# Shaping a minibinder against a bacterial TNase-like protein

The starting design is a 94-residue minibinder that rests its first two helices against a helical stretch of its target, a bacterial TNase-like domain-containing protein.

Target sequence: MFDTIRGSVSSVIDGDTFDMNISHVGNHNRYKYNSIERVRLADIDKPELNTISGQRSKLLLQLKLLSKEVRCLIQARDEYGRVVAKVHILN

Starting design: SVEEELDEVEEVILERVARGRSIGGIASKLVRGFFGPYIDLESPEVREVEAELRAIEAELRAGELSEEEREEIRRRLARIFRRMRRIIRRARAQ

Every structure and binding outcome here is a computer prediction, not a measurement.

On binder helix 1, Glu5 and Glu8 form salt bridges with target Arg56 and Lys64, respectively, while Val12 and Ile13 meet target Leu63. Helix 2 covers target Arg56 and Leu59, and binder Pro37, in a loop, touches target Ile52. Each variant makes replacements in the baseline, the best binder design so far.

## Facing the target's leucines and their charged neighbours

Problem: Binder Glu8 lies against target Leu60 and pairs with Lys64. Is p.Glu8Ala predicted to out-bind the baseline?

Solution: No, it falls short, and its placement is uncertain. Losing the salt bridge is a plausible cause.

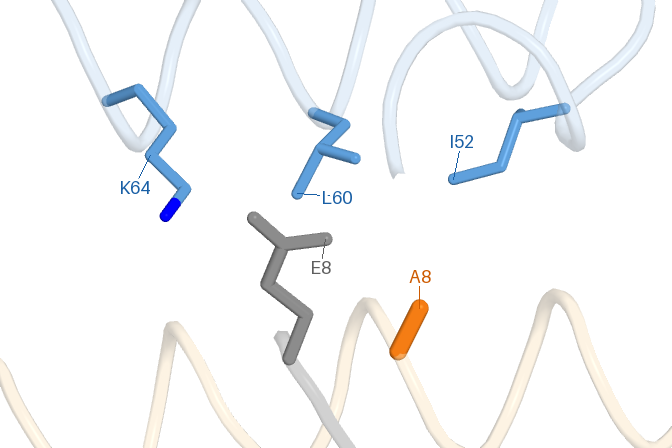
The p.Glu8Ala replacement with target Ile52, Leu60 and Lys64; close-ups show old side chains gray, new ones orange and target residues blue. Only one of the repeated predictions is pictured each time, with dashes for its possible hydrogen bonds; only those that persist from model to model count as bonds in the text.

Problem: Binder Val9 grazes target Leu60 and Leu63, Val12 contacts target Leu63 and Lys64, and Lys29 meets target Leu59. Does predicted binding drop with p.Val9Trp + p.Val12Asp + p.Lys29Phe?

Solution: Yes, sharply, and no reliable pose emerges. Aspartate beside a leucine or the added aromatic bulk could be responsible.

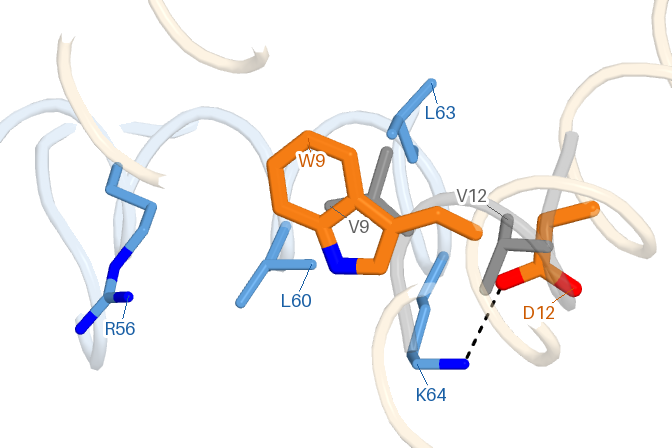
The p.Val9Trp and p.Val12Asp replacements with target Arg56, Leu60, Leu63 and Lys64.

Problem: Binder Arg32 only brushes target Ile52. Is p.Arg32Lys expected to hold the target more firmly?

Solution: No, about as firmly, and it is not kept. Lysine makes no lasting target contact, suggesting a peripheral position.

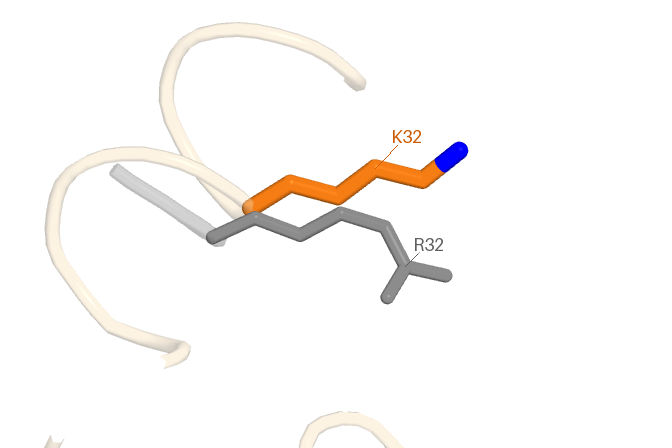
The p.Arg32Lys replacement, with no target residue near enough to draw.

Problem: Binder Val2 skims target Arg56, Arg16 sits near the like charge of target Lys68, and Lys29 contacts target Leu59. Can p.Val2Gln + p.Arg16Val + p.Lys29Glu beat the baseline's computed binding?

Solution: No, it does worse. Removing a possible repulsion does not carry this combination, and there is no dependable pose to explain why.

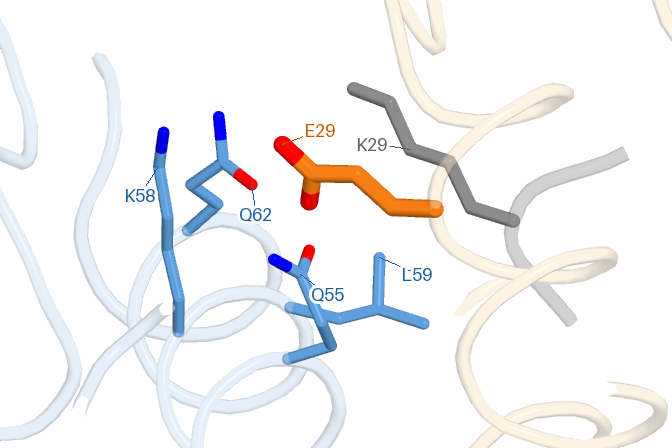
The p.Lys29Glu replacement with target Gln55, Lys58, Leu59 and Gln62.

Problem: Binder Glu8 touches both target Leu60 and Lys64. Does p.Glu8Trp lower predicted binding?

Solution: Yes, it goes down, with the pose unresolved. An indole ring offers hydrophobic surface but probably cannot make up for the charge pair.

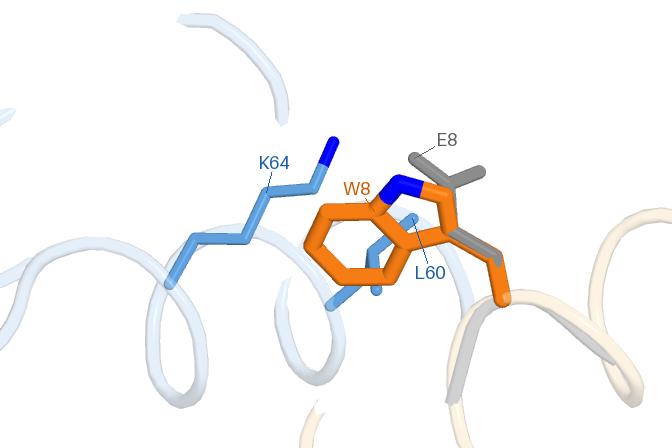
The p.Glu8Trp variant laid onto the baseline's pose, with target Leu60 and Lys64.

Problem: Binder Arg16 lies near target Lys68, Lys29 against target Leu59, and Phe34 against target Arg56. Does p.Arg16Glu + p.Lys29Arg + p.Phe34Tyr tighten the modelled grip?

Solution: No, it loosens. Glutamate could in principle attract target Lys68, but without trustworthy contacts the loss remains unexplained.

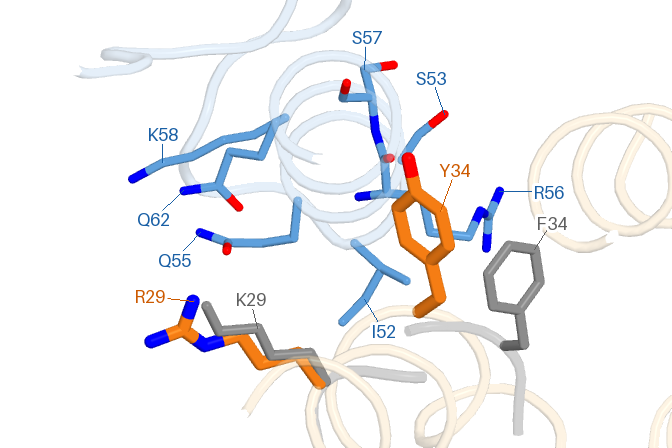
The p.Phe34Tyr and p.Lys29Arg replacements laid onto the baseline's pose, with target residues including Gln55, Arg56 and Gln62.

Problem: Binder Leu30 rests on target Leu59. Is p.Leu30Glu expected to out-bind the baseline?

Solution: No, it falls far short and cannot be placed reliably. A charge in this hydrophobic spot may disturb the interface or the binder's own packing.

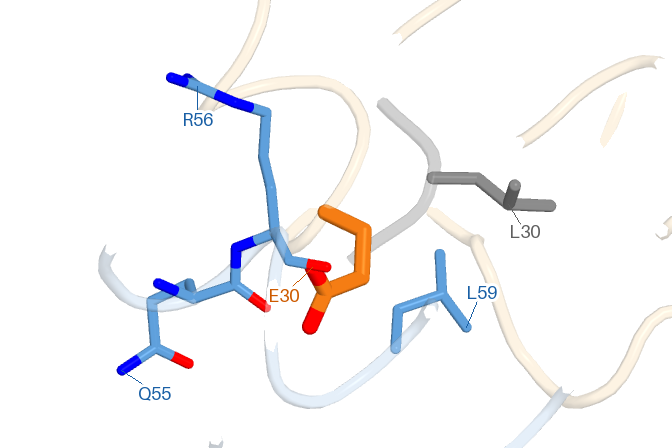
The p.Leu30Glu replacement with target Gln55, Arg56 and Leu59.

Problem: Binder Glu8 pairs with target Lys64 beside Leu60. Does computed binding decline with p.Glu8Tyr?

Solution: Yes, it declines, and the pose is doubtful. Like alanine and tryptophan, tyrosine lacks the negative charge that this arrangement seems to need.

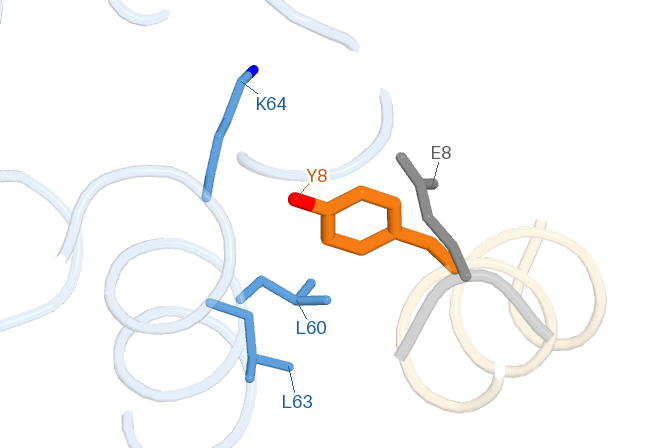
The p.Glu8Tyr replacement with target Leu60, Leu63 and Lys64.

## Helix 2 beside target Ile52 and Arg56

Problem: Binder Arg32 scarcely reaches target Ile52. Does p.Arg32Pro give a firmer predicted hold?

Solution: No, a weaker one, with no clear placement. Since lysine is tolerated here, proline's disruption of the helical backbone is the likely cause.

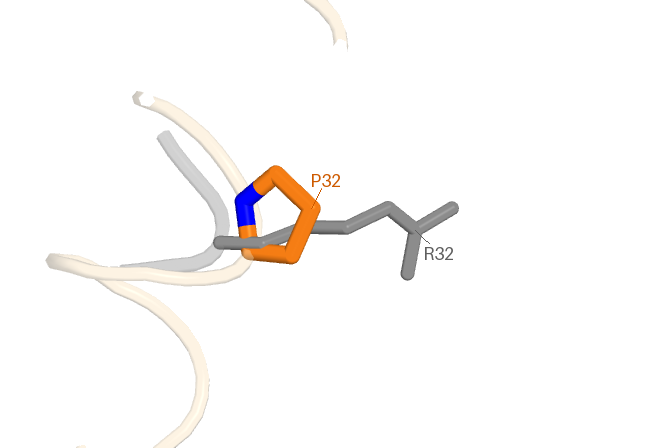
The p.Arg32Pro replacement, with no target residue near enough to draw.

Problem: Binder Gly33 hydrogen-bonds through its backbone to target Arg56. Can p.Gly33Leu surpass the baseline's predicted binding?

Solution: Yes, by a wide margin, and it becomes the baseline. Leucine keeps the backbone bond and nestles among target Ile52, Gln55, Arg56 and Leu59, probably filling space that glycine leaves empty. Its hydrocarbon suits both the hydrophobic residues and the carbon stems of the polar ones.

Other contacts shift too. Binder Glu5 gains a hydrogen bond to target Ser53, Val12 reaches target Leu60, and Arg16 bonds to the backbone of target Leu66. Binder Glu8 loses its salt bridge, and Leu30 no longer presses against target Leu59.

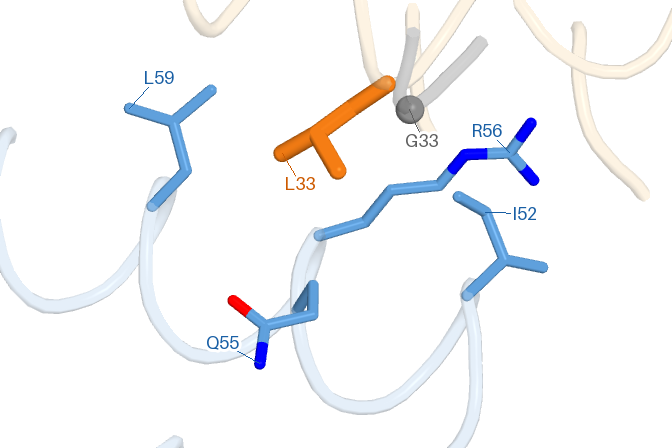
The p.Gly33Leu replacement with target Ile52, Gln55, Arg56 and Leu59.

## Across both helices, from target Arg56 to Lys68

Problem: Binder Glu5 bonds with target Ser53 and Arg56, and Phe34 leans on that arginine. Binder Arg16, near target Lys68, touches Leu66 and hydrogen-bonds to the Leu63 and Leu66 backbone. Does predicted binding fall with p.Glu5Asp + p.Arg16Glu + p.Phe34Gln?

Solution: Yes, steeply, leaving no credible pose. Glutamate cannot donate arginine's hydrogen bonds, though the shorter acid or the missing ring may also matter.

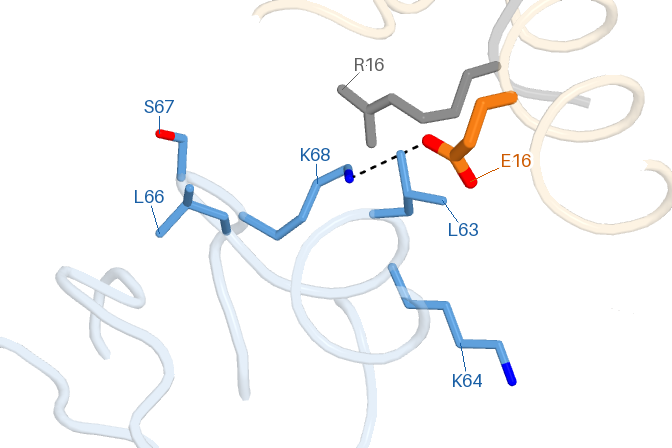
The p.Arg16Glu replacement with target Leu63, Lys64, Leu66, Ser67 and Lys68.

Problem: Binder Val12 contacts target Leu60, Leu63 and Lys64, while loop residue Ser22 grazes target Leu66. Binder Lys29 meets target Leu59 and hydrogen-bonds to Gln62. Is p.Val12Ala + p.Ser22Glu + p.Lys29Gln expected to bind more firmly?

Solution: Yes, more firmly, and all three replacements enter the baseline. Ala12 retains target Leu63, Glu22 has no stable partner, and Gln29 only skims target Leu59 and Gln62. Binder Arg16 shifts its packing from target Leu66 to Leu63, which binder Ile26 releases. The smaller alanine may let helix 1 settle better, but the contacts neither explain the gain clearly nor single out one replacement.

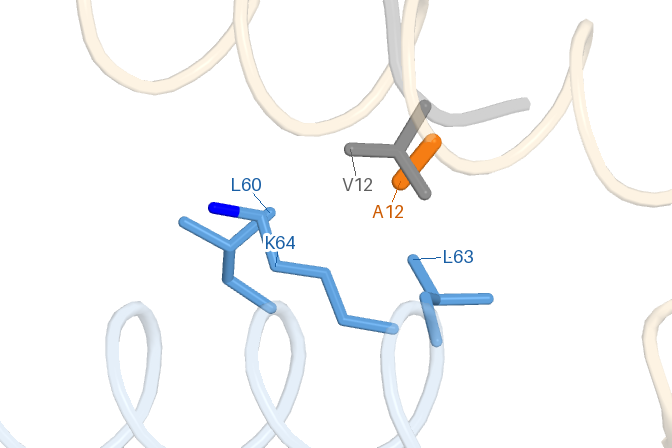
The p.Val12Ala replacement with target Leu60, Leu63 and Lys64.

Problem: Binder Glu5 pairs with target Arg56, which binder loop residue Tyr38 brushes, and Arg16 bonds to the target backbone at Leu63 and Leu66. Is p.Glu5Leu + p.Arg16Val + p.Tyr38Asp predicted to out-bind the baseline?

Solution: No, it falls far behind, with its position uncertain. Leucine and valine cannot supply the salt bridge and hydrogen bonds, which plausibly contributes.

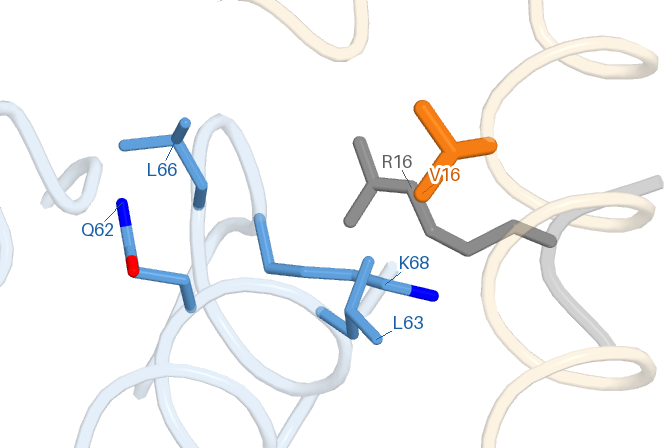
The p.Arg16Val replacement with target Gln62, Leu63, Leu66 and Lys68.

Problem: Binder Val9 lightly touches target Leu60 and Leu63, Ile26 rests on target Leu59, and Gln29 skims target Leu59 and Gln62. Does modelled binding weaken with p.Val9Tyr + p.Ile26Gly + p.Gln29Phe?

Solution: Yes, greatly. Tyr9 covers all three leucines and Phe29 meets target Leu59, but Gly26 holds no steady contact. Binder Arg16 and Arg21 lose hydrogen bonds to the target backbone at Leu66 and Asn91, respectively. Binder Val2 leaves target Arg56, and Arg19 approaches the like charge of target Lys68. The rings may displace the binder, while glycine may destabilize helix 2.

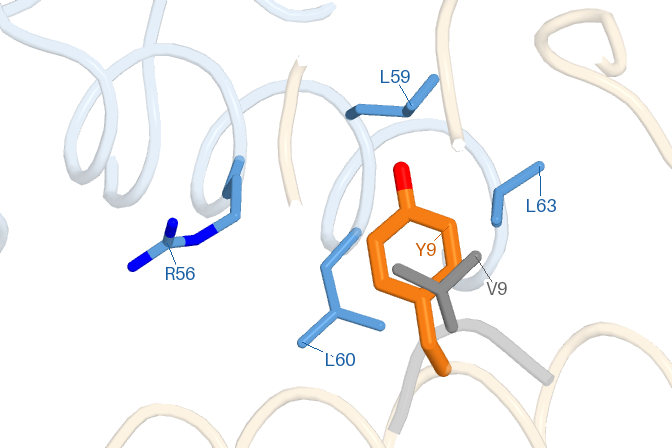
The p.Val9Tyr replacement with target Arg56, Leu59, Leu60 and Leu63.

Problem: Binder Glu5 pairs with target Arg56, Arg16 bonds to the target backbone, and Leu33 sits against target Gln55, Arg56 and Leu59. Does p.Glu5Asp + p.Arg16Leu + p.Leu33Glu strengthen the predicted hold?

Solution: No, it is much weaker. Asp5 preserves the salt bridge, but Leu16 touches target Leu63 without hydrogen bonding. Glu33 keeps its backbone bond yet packs against only target Gln55. The losses at positions 16 and 33 probably outweigh binder Gln29's closer contact with target Leu59.

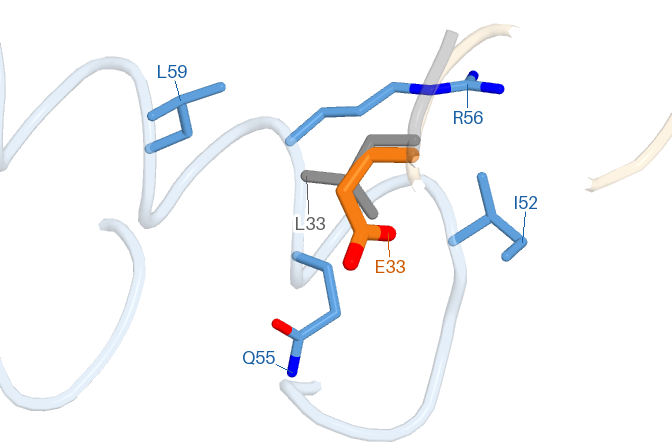
The p.Leu33Glu replacement with target Ile52, Gln55, Arg56 and Leu59.

## Beside target Leu59 and Leu60

Problem: Binder Glu8 now contacts only target Leu60. Can p.Glu8Ala exceed this baseline's computed binding?

Solution: No, it ties and is not kept. Alanine still touches that leucine. The replacement that hurts the starting design is probably harmless here because the salt bridge is already gone.

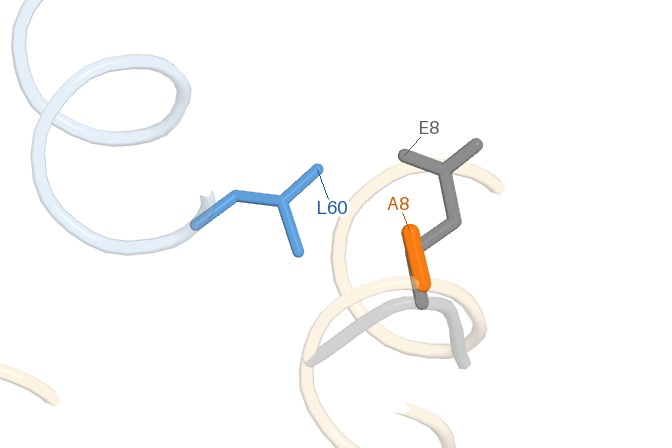
The p.Glu8Ala replacement with target Leu60.

Problem: Binder Leu30 now just grazes target Leu59. Does p.Leu30Thr reduce predicted binding?

Solution: No, it stays about level, and the baseline stands. Threonine makes the same glancing contact, suggesting that a smaller, uncharged residue suffices in this arrangement.

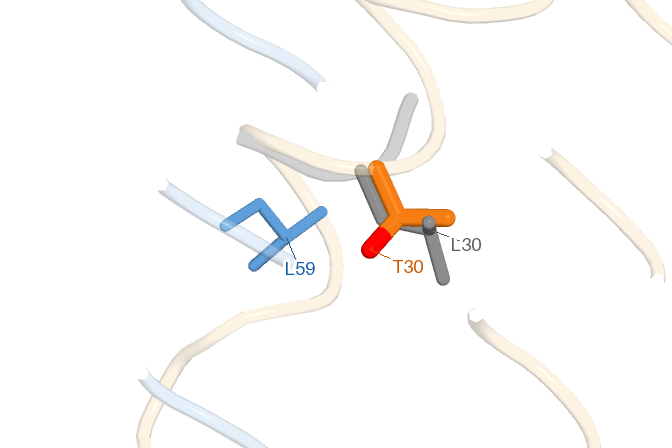
The p.Leu30Thr replacement with target Leu59.

## The whole interface

The best design carries p.Val12Ala + p.Ser22Glu + p.Lys29Gln + p.Gly33Leu. Its interface is confidently modelled, and its predicted binding is far better than the starting design's.

Final design: SVEEELDEVEEAILERVARGREIGGIASQLVRLFFGPYIDLESPEVREVEAELRAIEAELRAGELSEEEREEIRRRLARIFRRMRRIIRRARAQ

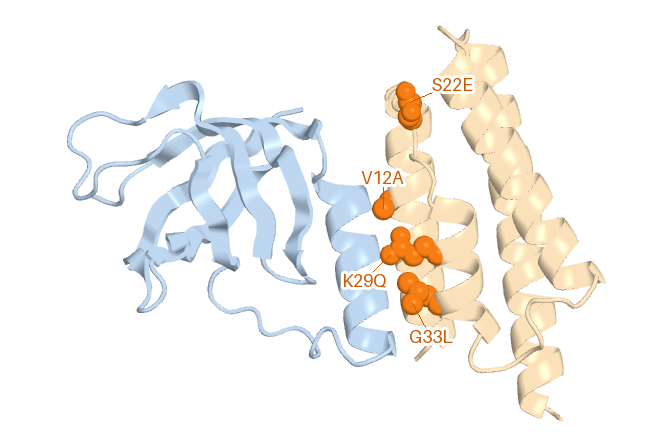
The final complex, with the target pale blue, the binder pale orange and side chains that differ from the start as orange spheres.

Above all, the predictions favor leucine at binder position 33, seated against target Gln55, Arg56 and Leu59. Hydrophobic neighbours extend that patch: Ala12 and Ile13 on target Leu63, Ile26 on target Leu59, Val2 and Phe34 along target Arg56, and Pro37 on target Ile52.

They also appear to favor an acid at binder position 5 for target Arg56, and arginines at 16 and 21 to bond with the target backbone, although no variant isolates these. Once Leu33 is present, position 8 tolerates alanine and position 30 threonine. The predictions disfavor glutamate at 30 and proline at 32, as well as combinations that remove Arg16, put an acid at 12 or 33, or place aromatic rings at both 9 and 29.